# Reshaping a minibinder against an ankyrin repeat protein

The starting design is a helical minibinder of 67 residues, and it has no convincing modelled position on its target, an ankyrin repeat domain-containing protein from Micrococcales. Every structure and binding effect here is a computed prediction and may be mistaken.

The target sequence: MFSLMGTARRSTFEEFLEVYQPGSVESWSSDKGETLLHFALQNGQPESRVAIAMHLLDDGAYPTALILPERYTTLHLLFGHNSHDFEAEVPLLETLISGGADVNMVAGRGWGTPLQTLASRLKFSDEELEPFYNVLFAQPDLDLLREGKAGRTTLESAKLLAPGRDKLVERMEEYLHAHGQSAADS

The starting binder: SDDEEEKKSDLINKFLDQIIEFVDNGGDIKYAIEALSFLIELAKRFDDNKLAKNMAELLVSKVKEFQ

A model of the two together, with the target as the first chain:
């Protein structure tokens, strides 16, 4: 299994298929709860990441699996990259969320909520992040007032990253207004 | 490799988070400006010019707030 996990994380989809046996996805996890899907989501090549992760999800991988004790979700792993093809990755993001991945999970080691993780990737502009914003802000249960990274809410974290996150702040404020979630109303 | 580029970027982002937290907790902005300037140069040395540019924009914004 070393070559399988390493291939999921570091190789192309074609190379992964050379070592992957269909039906084996659900039988493995580490002591921390790391699954083959988690290794695929950590693949640094966006095309390979999407192809391998989607293949594993089709084979029954659990989008809800956590890496413990930090509680890293599949969303944290996807959002934690500095190499993305956001448009191409949207189907993967949608599949993880529809499969039950928690958009509000607070992870340790300063990762915060998935959106706090995403917002901190300053390599990408708001315009580049827009495809992921569209998916996240379509969710009815996004909790922008939950405290996470450094004891701050997702909204507070985005405001600290001005001006590069001004559009994100605007999207958050519109979402809160539309859903009756305001710090002034709590 | 892609893994090494991810590790370099993760290091820079982790340190950037610490600088932002330092200022937000009342730390002297002068030291934060110096630390952020160092990270910008480090990002350039790692050939991550897009990250360096975006951190420079953050630096300008924080300098304006200092005034």
């Amino acid at each position: 299994m070393f070559s399988l996990m390493g291939t999921a994380r570091r190789s192309t989809f074609e190379e992964f298929l050379e070592v992957y046996q269909p039906g084996s996805v659900e039988s493995w996890s580490s002591d921390k709860g790391e699954t083959l899907l988690h290794f695929a989501l950590q693949n640094g090549q966006p095309e390979s990441r999407v192809a391998i992760a989607m293949h594993l999800l089709d084979d029954g991988a659990y989008p809800t699996a956590l890496i413990l004790p930090e509680r890293y979700t599949t969303l944290h792993l996807l959002f934690g990259h500095n190499s993305h093809d956001f448009e191409a990755e949207v189907p993967l993001l949608e599949t993880l969320i529809s499969g039950g991945a928690d958009v509000n999970m607070v992870a340790g080691r300063g990762w915060g909520t998935p959106l706090q993780t995403l917002a901190s990737r300053l390599k990408f502009s708001d315009e580049e992040l827009e495809p992921f914003y569209n998916v996240l802000f379509a969710q009815p249960d996004l909790d922008l007032l939950r405290e996470g990274k450094a004891g701050r809410t997702t909204l507070e974290s985005a405001k600290l990253l001005a001006p590069g996150r001004d559009k994100l702040v605007e999207r958050m404020e519109e979402y809160l207004h539309a859903h009756g979630q305001s710090a002034a109303d709590s | 490799s892609d893994d090494e580029e991810e590790k370099k970027s993760d290091l820079i982002n982790k340190f950037l988070d610490q600088i932002i937290e330092f200022v937000d907790n009342g730390g002297d902005i002068k030291y934060a400006i110096e630390a952020l300037s160092f990270l910008i140069e480090l990002a350039k040395r790692f050939d991550d010019n897009k990250l360096a540019k975006n951190m420079a924009e953050l630096l300008v914004s924080k300098v304006k707030e200092f005034q």

Each round makes one or two substitutions in the best binder so far, called the reference, and is compared with it.

## Along the first helix and across to the third

What does D24A do in the first helix? It is predicted to be strongly beneficial. The binder now takes a definite position, with its Ala24 resting on the target's Leu160. A small nonpolar side chain probably suits that leucine better than a charged aspartate does. This design becomes the reference.

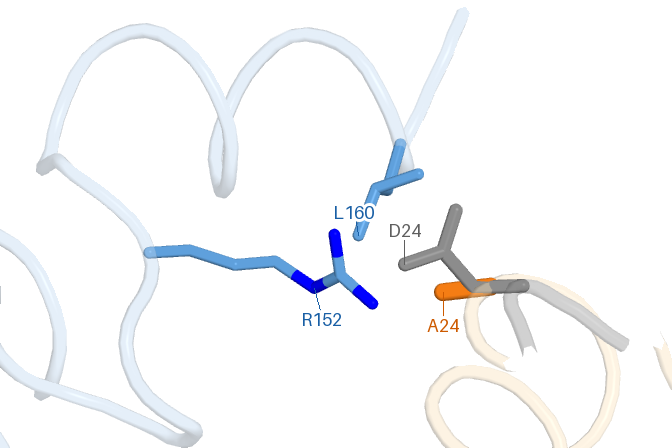
D24A beside the target's Arg152 and Leu160, with the old side chain in gray, the new one in orange and target residues in blue. In every panel, a dashed line is a polar contact in that particular model; the text goes by what most predictions agree on, which may be fewer bonds.

How do I20H and K50Q fare together? The prediction is strongly deleterious, and the binder's placement becomes uncertain. In the reference, Ile20 lies against the target's Leu160 and Leu161, while Lys50 in the third helix leans on the target's Lys123 and forms a salt bridge with its Glu128. Either the added polarity at 20 or the lost charge at 50 could be responsible.

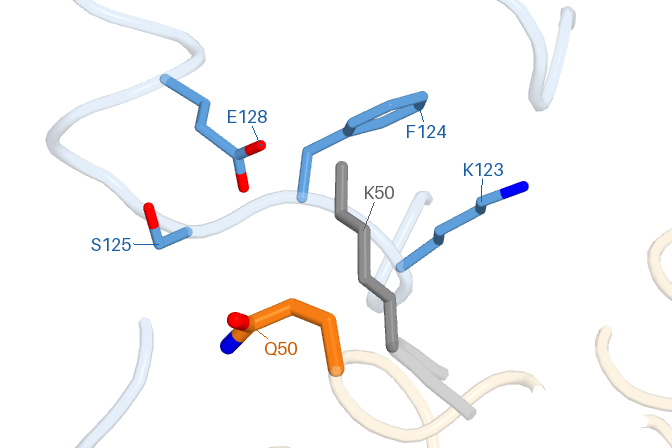
K50Q with the target's Lys123, Phe124, Ser125 and Glu128.

What about E6S with A24I? This pair is predicted to be highly deleterious, leaving no reliable arrangement. The binder's Glu6 had hydrogen-bonded to the target's His81 and the backbone of its Asn82, a reach that serine may lack. Isoleucine might also be too bulky where the binder's Ala24 meets the target's Leu160.

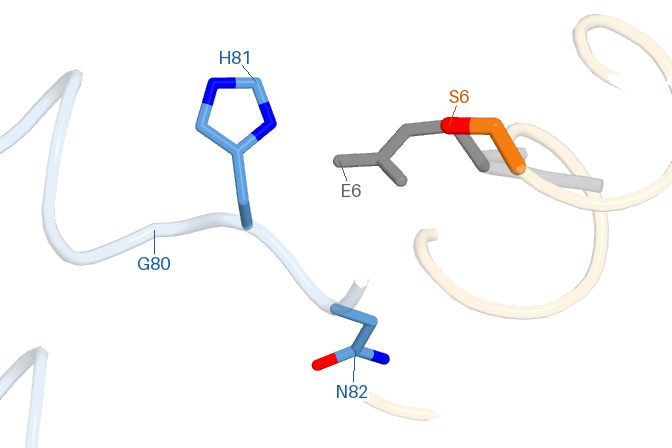
E6S near the target's Gly80, His81 and Asn82.

What happens with D3Y and N54L? A strongly deleterious effect is predicted, again without a settled complex. The binder's Asp3 had formed a salt bridge with the target's Arg10, and its Asn54 had hydrogen-bonded to the target backbone at Leu122 and Lys123. Tyrosine lacks the charge, and a leucine side chain cannot make hydrogen bonds, so either substitution could matter.

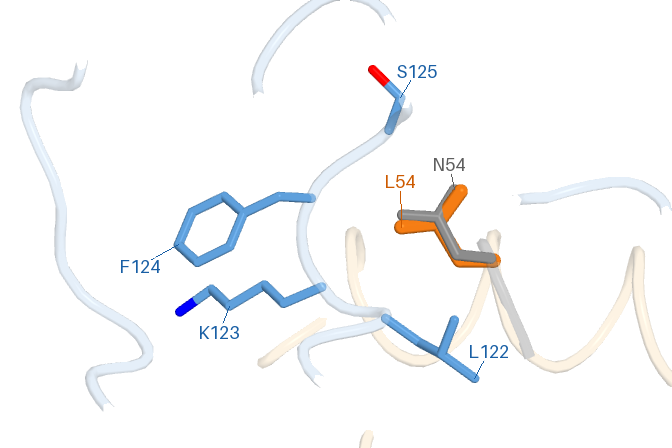
N54L alongside the target's Leu122 through Ser125.

Where do N13E and A24E lead? They are predicted to be very deleterious, and the binder has no dependable position. Its Asn13 had hydrogen-bonded to the target's Asn82, which a longer, charged side chain might disturb. Its Glu24 also puts an acid back near the target's Leu160, echoing the starting design.

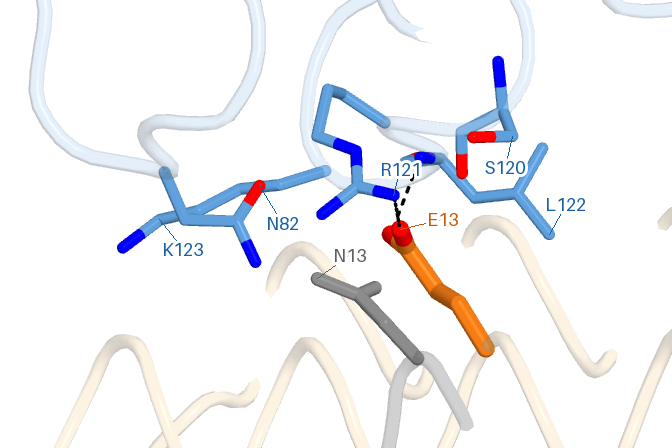
N13E with the target's Asn82 and Ser120 through Lys123.

## The third helix and its polar neighbors

What follows from K50V and E57K? The pair is predicted to be strongly deleterious, although the binder stays in place. Its Val50 only grazes the target's Lys123, and the salt bridge to Glu128 is gone. Its Lys57 rests on the target's Pro163 as the glutamate did. The contacts point toward position 50, but the charge reversal at 57 may contribute.

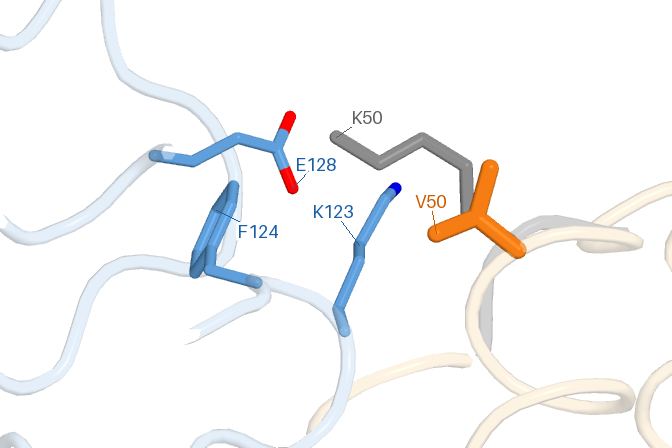
K50V near the target's Lys123, Phe124 and Glu128.

How does the binder respond to I20Q and L51V? Their predicted effect is severely deleterious, with no clear placement left. The binder's Ile20 had covered the target's Leu160 and Leu161, and its Leu51 had nestled against Leu122 and Lys123 of the target. One side chain turns polar and the other shortens, plausibly weakening two nonpolar patches at once.

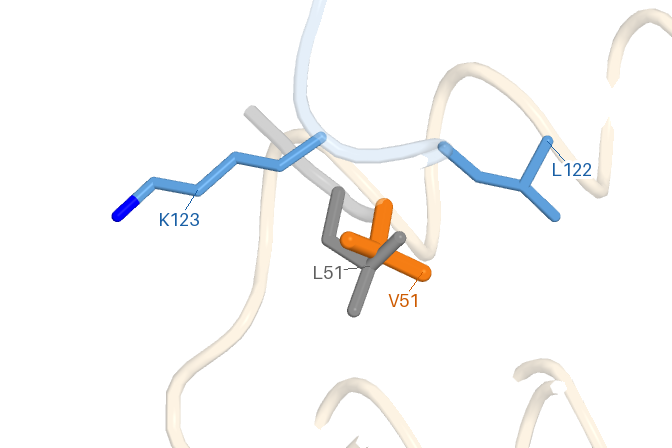
L51V beside the target's Leu122 and Lys123.

What comes of D3E with N25S? This combination is predicted to be neutral. The binder's Glu3 keeps the salt bridge to the target's Arg10, while its Ser25 gives up a hydrogen bond and merely brushes the target's Arg152. That bond looks dispensable here, unless the two effects cancel. The reference is unchanged.

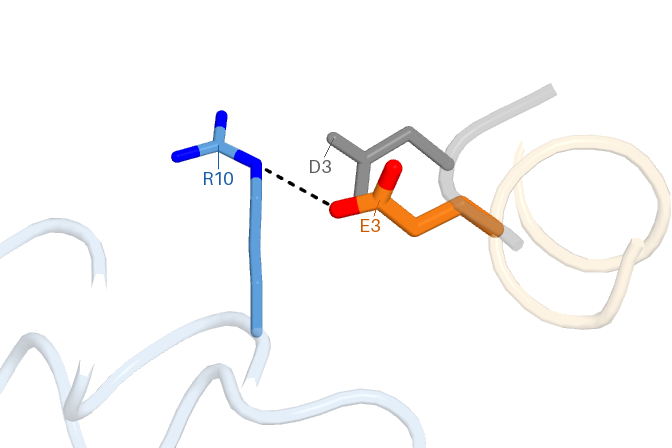
D3E and the target's Arg10.

And N13Q with K50R? Together they are predicted to be deleterious. The binder's Gln13 leaves the target's Asn82 to hydrogen-bond with the backbone of Ser120 and lie against Arg121. The binder's Arg50 keeps the bridge to the target's Glu128 and trades packing on Lys123 for a bond to its backbone. Both substitutions preserve chemistry but add length, suggesting that geometry matters at one site or both.

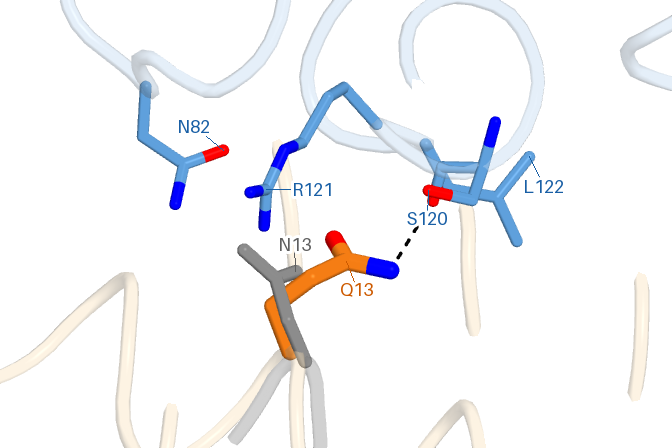
N13Q among the target's Asn82, Ser120, Arg121 and Leu122.

## The tip and middle of the first helix

What do D2S and E21N bring? They are predicted to be beneficial. The binder's Glu21 scarcely reached the target's Ala150, whereas Asn21 hydrogen-bonds to the target's Arg152. Binder position 2 has no stable contact before or after. The new bond is the likelier explanation, though neither substitution is tested alone, and both enter the reference.

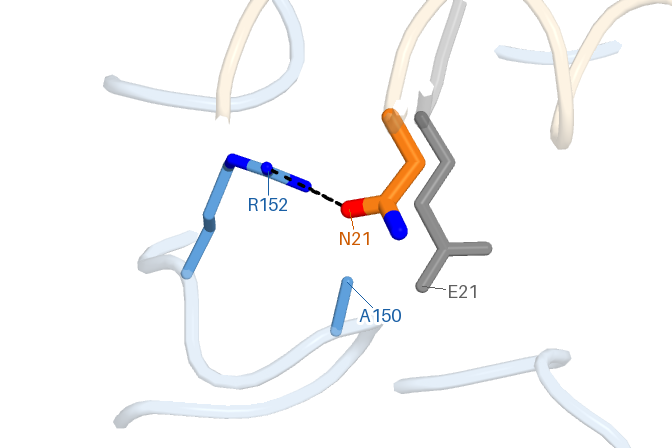
E21N near the target's Ala150 and Arg152.

What is the effect of Q18P? It is predicted to be deleterious. Neither side chain makes lasting contact with the target, but proline interrupts helical hydrogen bonding and may distort the first helix. Consistent with that, the binder's Ile20 loses the target's Leu161, and its Glu6 loses a hydrogen bond to the target's Asn82 while gaining packing on His81.

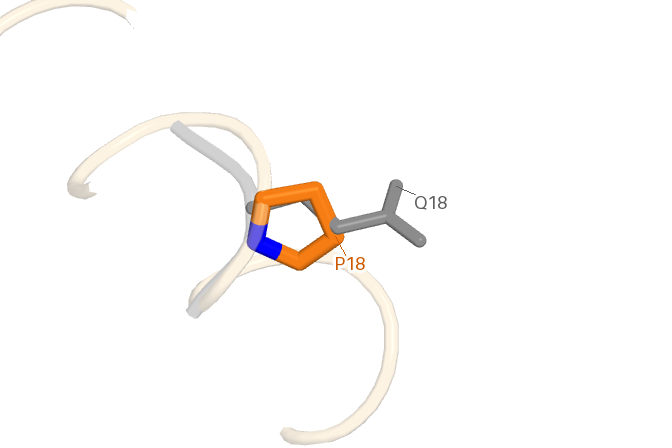
Q18P, with no target residue close enough to be drawn.

## Around the target's leucines and Pro163

What happens when D48Y accompanies S61W? The predicted result is neutral, so neither is kept. The binder's Trp61 settles on the target's Ala162 and Pro163, which serine hardly reached. However, Tyr48 in a binder loop loses the aspartate's contact with the target's Lys123, and the binder's Ile20 slips off the target's Leu161. Gains and losses may balance.

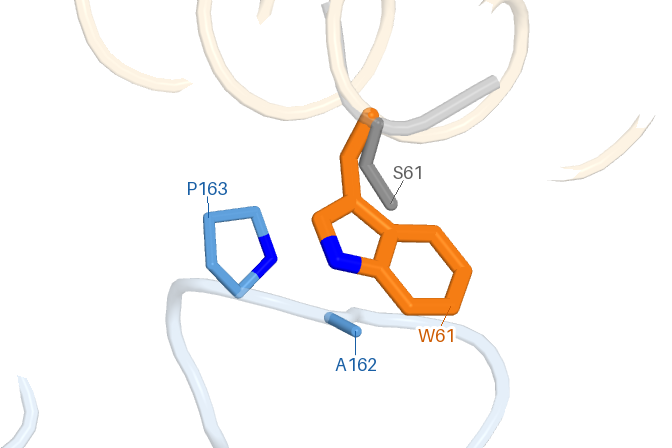
S61W beside the target's Ala162 and Pro163.

How do I20M and L51E turn out? They are predicted to be strongly deleterious, and the complex loses its defined shape. Methionine is nonpolar but may not match isoleucine's fit on the target's Leu160 and Leu161. Glutamate puts a charge where the binder's Leu51 met the target's Leu122 and Lys123, which is probably costly despite the nearby lysine.

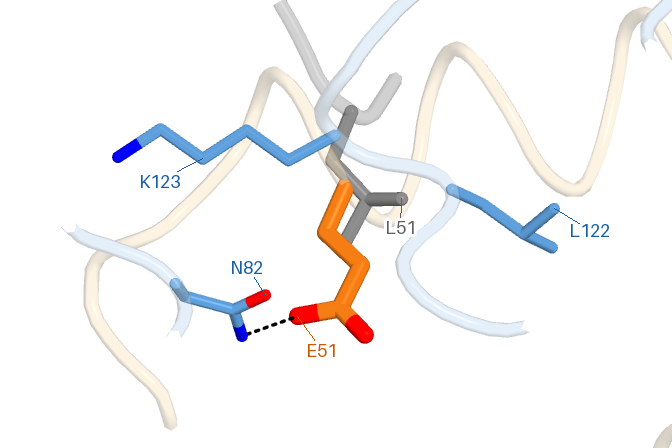
L51E with the target's Asn82, Leu122 and Lys123.

What does L58Y change? This substitution is predicted to be neutral and is not carried forward. Tyrosine lies on the target's Leu161 just as leucine did, and the binder's Ser61 gains contact with the target's Pro163. Meanwhile the binder's Ile20 and Glu57 lose the target's Leu161 and Pro163, respectively, and its Lys62 loses a bond to the target backbone at Leu160. The ring seems to rearrange contacts without net gain.

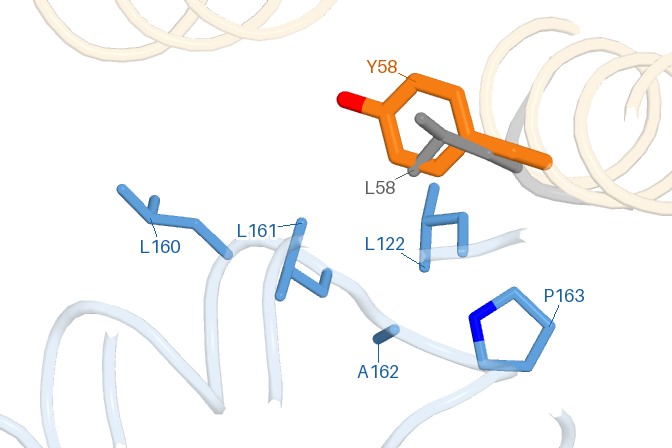
L58Y with the target's Leu122 and Leu160 through Pro163.

## Near the target's His81 and Asn82

What about S9G with S61A? The pair is predicted to be beneficial and joins the reference. The binder's Gly9 touches the target's Asn82 less than serine did, and its Ala61 stays at the fringe of the target's Ala162 and Pro163. The gains lie elsewhere: the binder's Ser2 meets the target's Gly44, and its Glu6 packs against the target's His81 and adds a backbone hydrogen bond to Asn82. Glycine may let the helix sit closer, though helix-friendly alanine could also contribute.

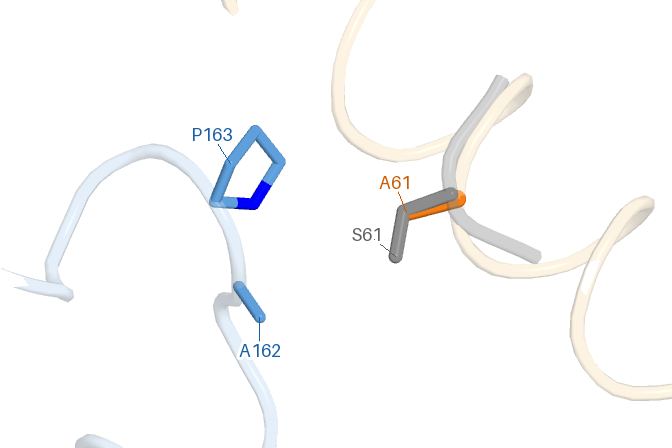
S61A next to the target's Ala162 and Pro163.

How does E6D compare? It is predicted to be deleterious. The binder's Asp6 still hydrogen-bonds to the target's His81 and the backbone of Asn82, but loses the packing on both, further bonds to Asn82 and a salt bridge to the target's Arg49. The charge is the same, so the shorter reach is the likely cause.

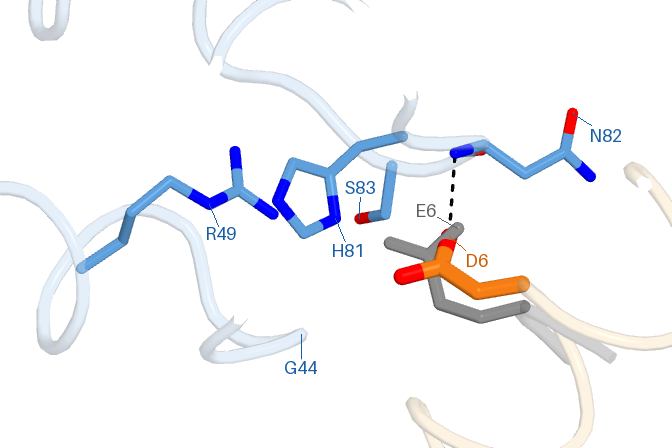
E6D among the target's Gly44, Arg49, His81, Asn82 and Ser83.

## What this target wants

The best design carries D2S, S9G, E21N, A24 in place of the original aspartate, and S61A. It has a well-defined modelled interface and is predicted to be far better than the start.

Its sequence: SSDEEEKKGDLINKFLDQIINFVANGGDIKYAIEALSFLIELAKRFDDNKLAKNMAELLVAKVKEFQ

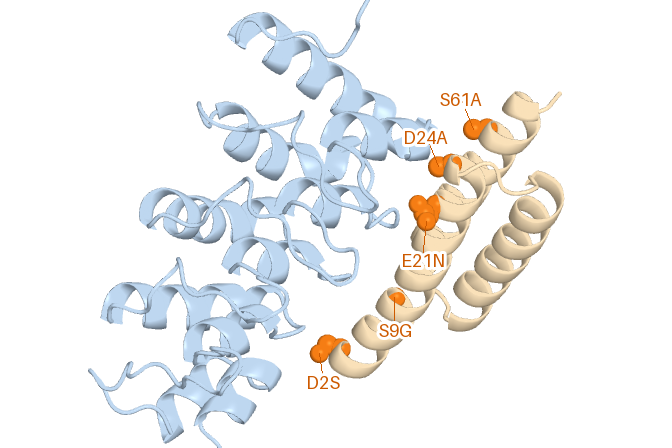
The whole final complex, with the target in pale blue, the binder in pale orange and side chains that differ from the start as orange spheres.

The predictions favor nonpolar binder side chains over the target's leucines: Ile20 and a small Ala24 at Leu160, with Ile20 and Leu58 at Leu161, and Leu16, Leu51 and Leu58 at Leu122.

Around these, they favor polar groups of the right length. The binder's Glu6 reaches the target's Arg49, His81 and Asn82, and its Asp10 and Asn13 also bond to Asn82, with glycine nearby at binder position 9. The binder's Asn21 meets the target's Arg152, and its Asn54 bonds to the target backbone at Leu122 and Lys123. Salt bridges join the binder's Asp17, Asp48 and Lys50 to the target's Lys149, Lys123 and Glu128, respectively.

The clearest things to avoid are aspartate at binder position 24, a shorter acid at 6 and proline within the first helix. The predictions also disfavor polar residues at 20 and 51 and losing the positive charge at 50, although that evidence comes only from paired substitutions. Aromatic bulk at 58 or 61 brings no predicted gain in the designs tried.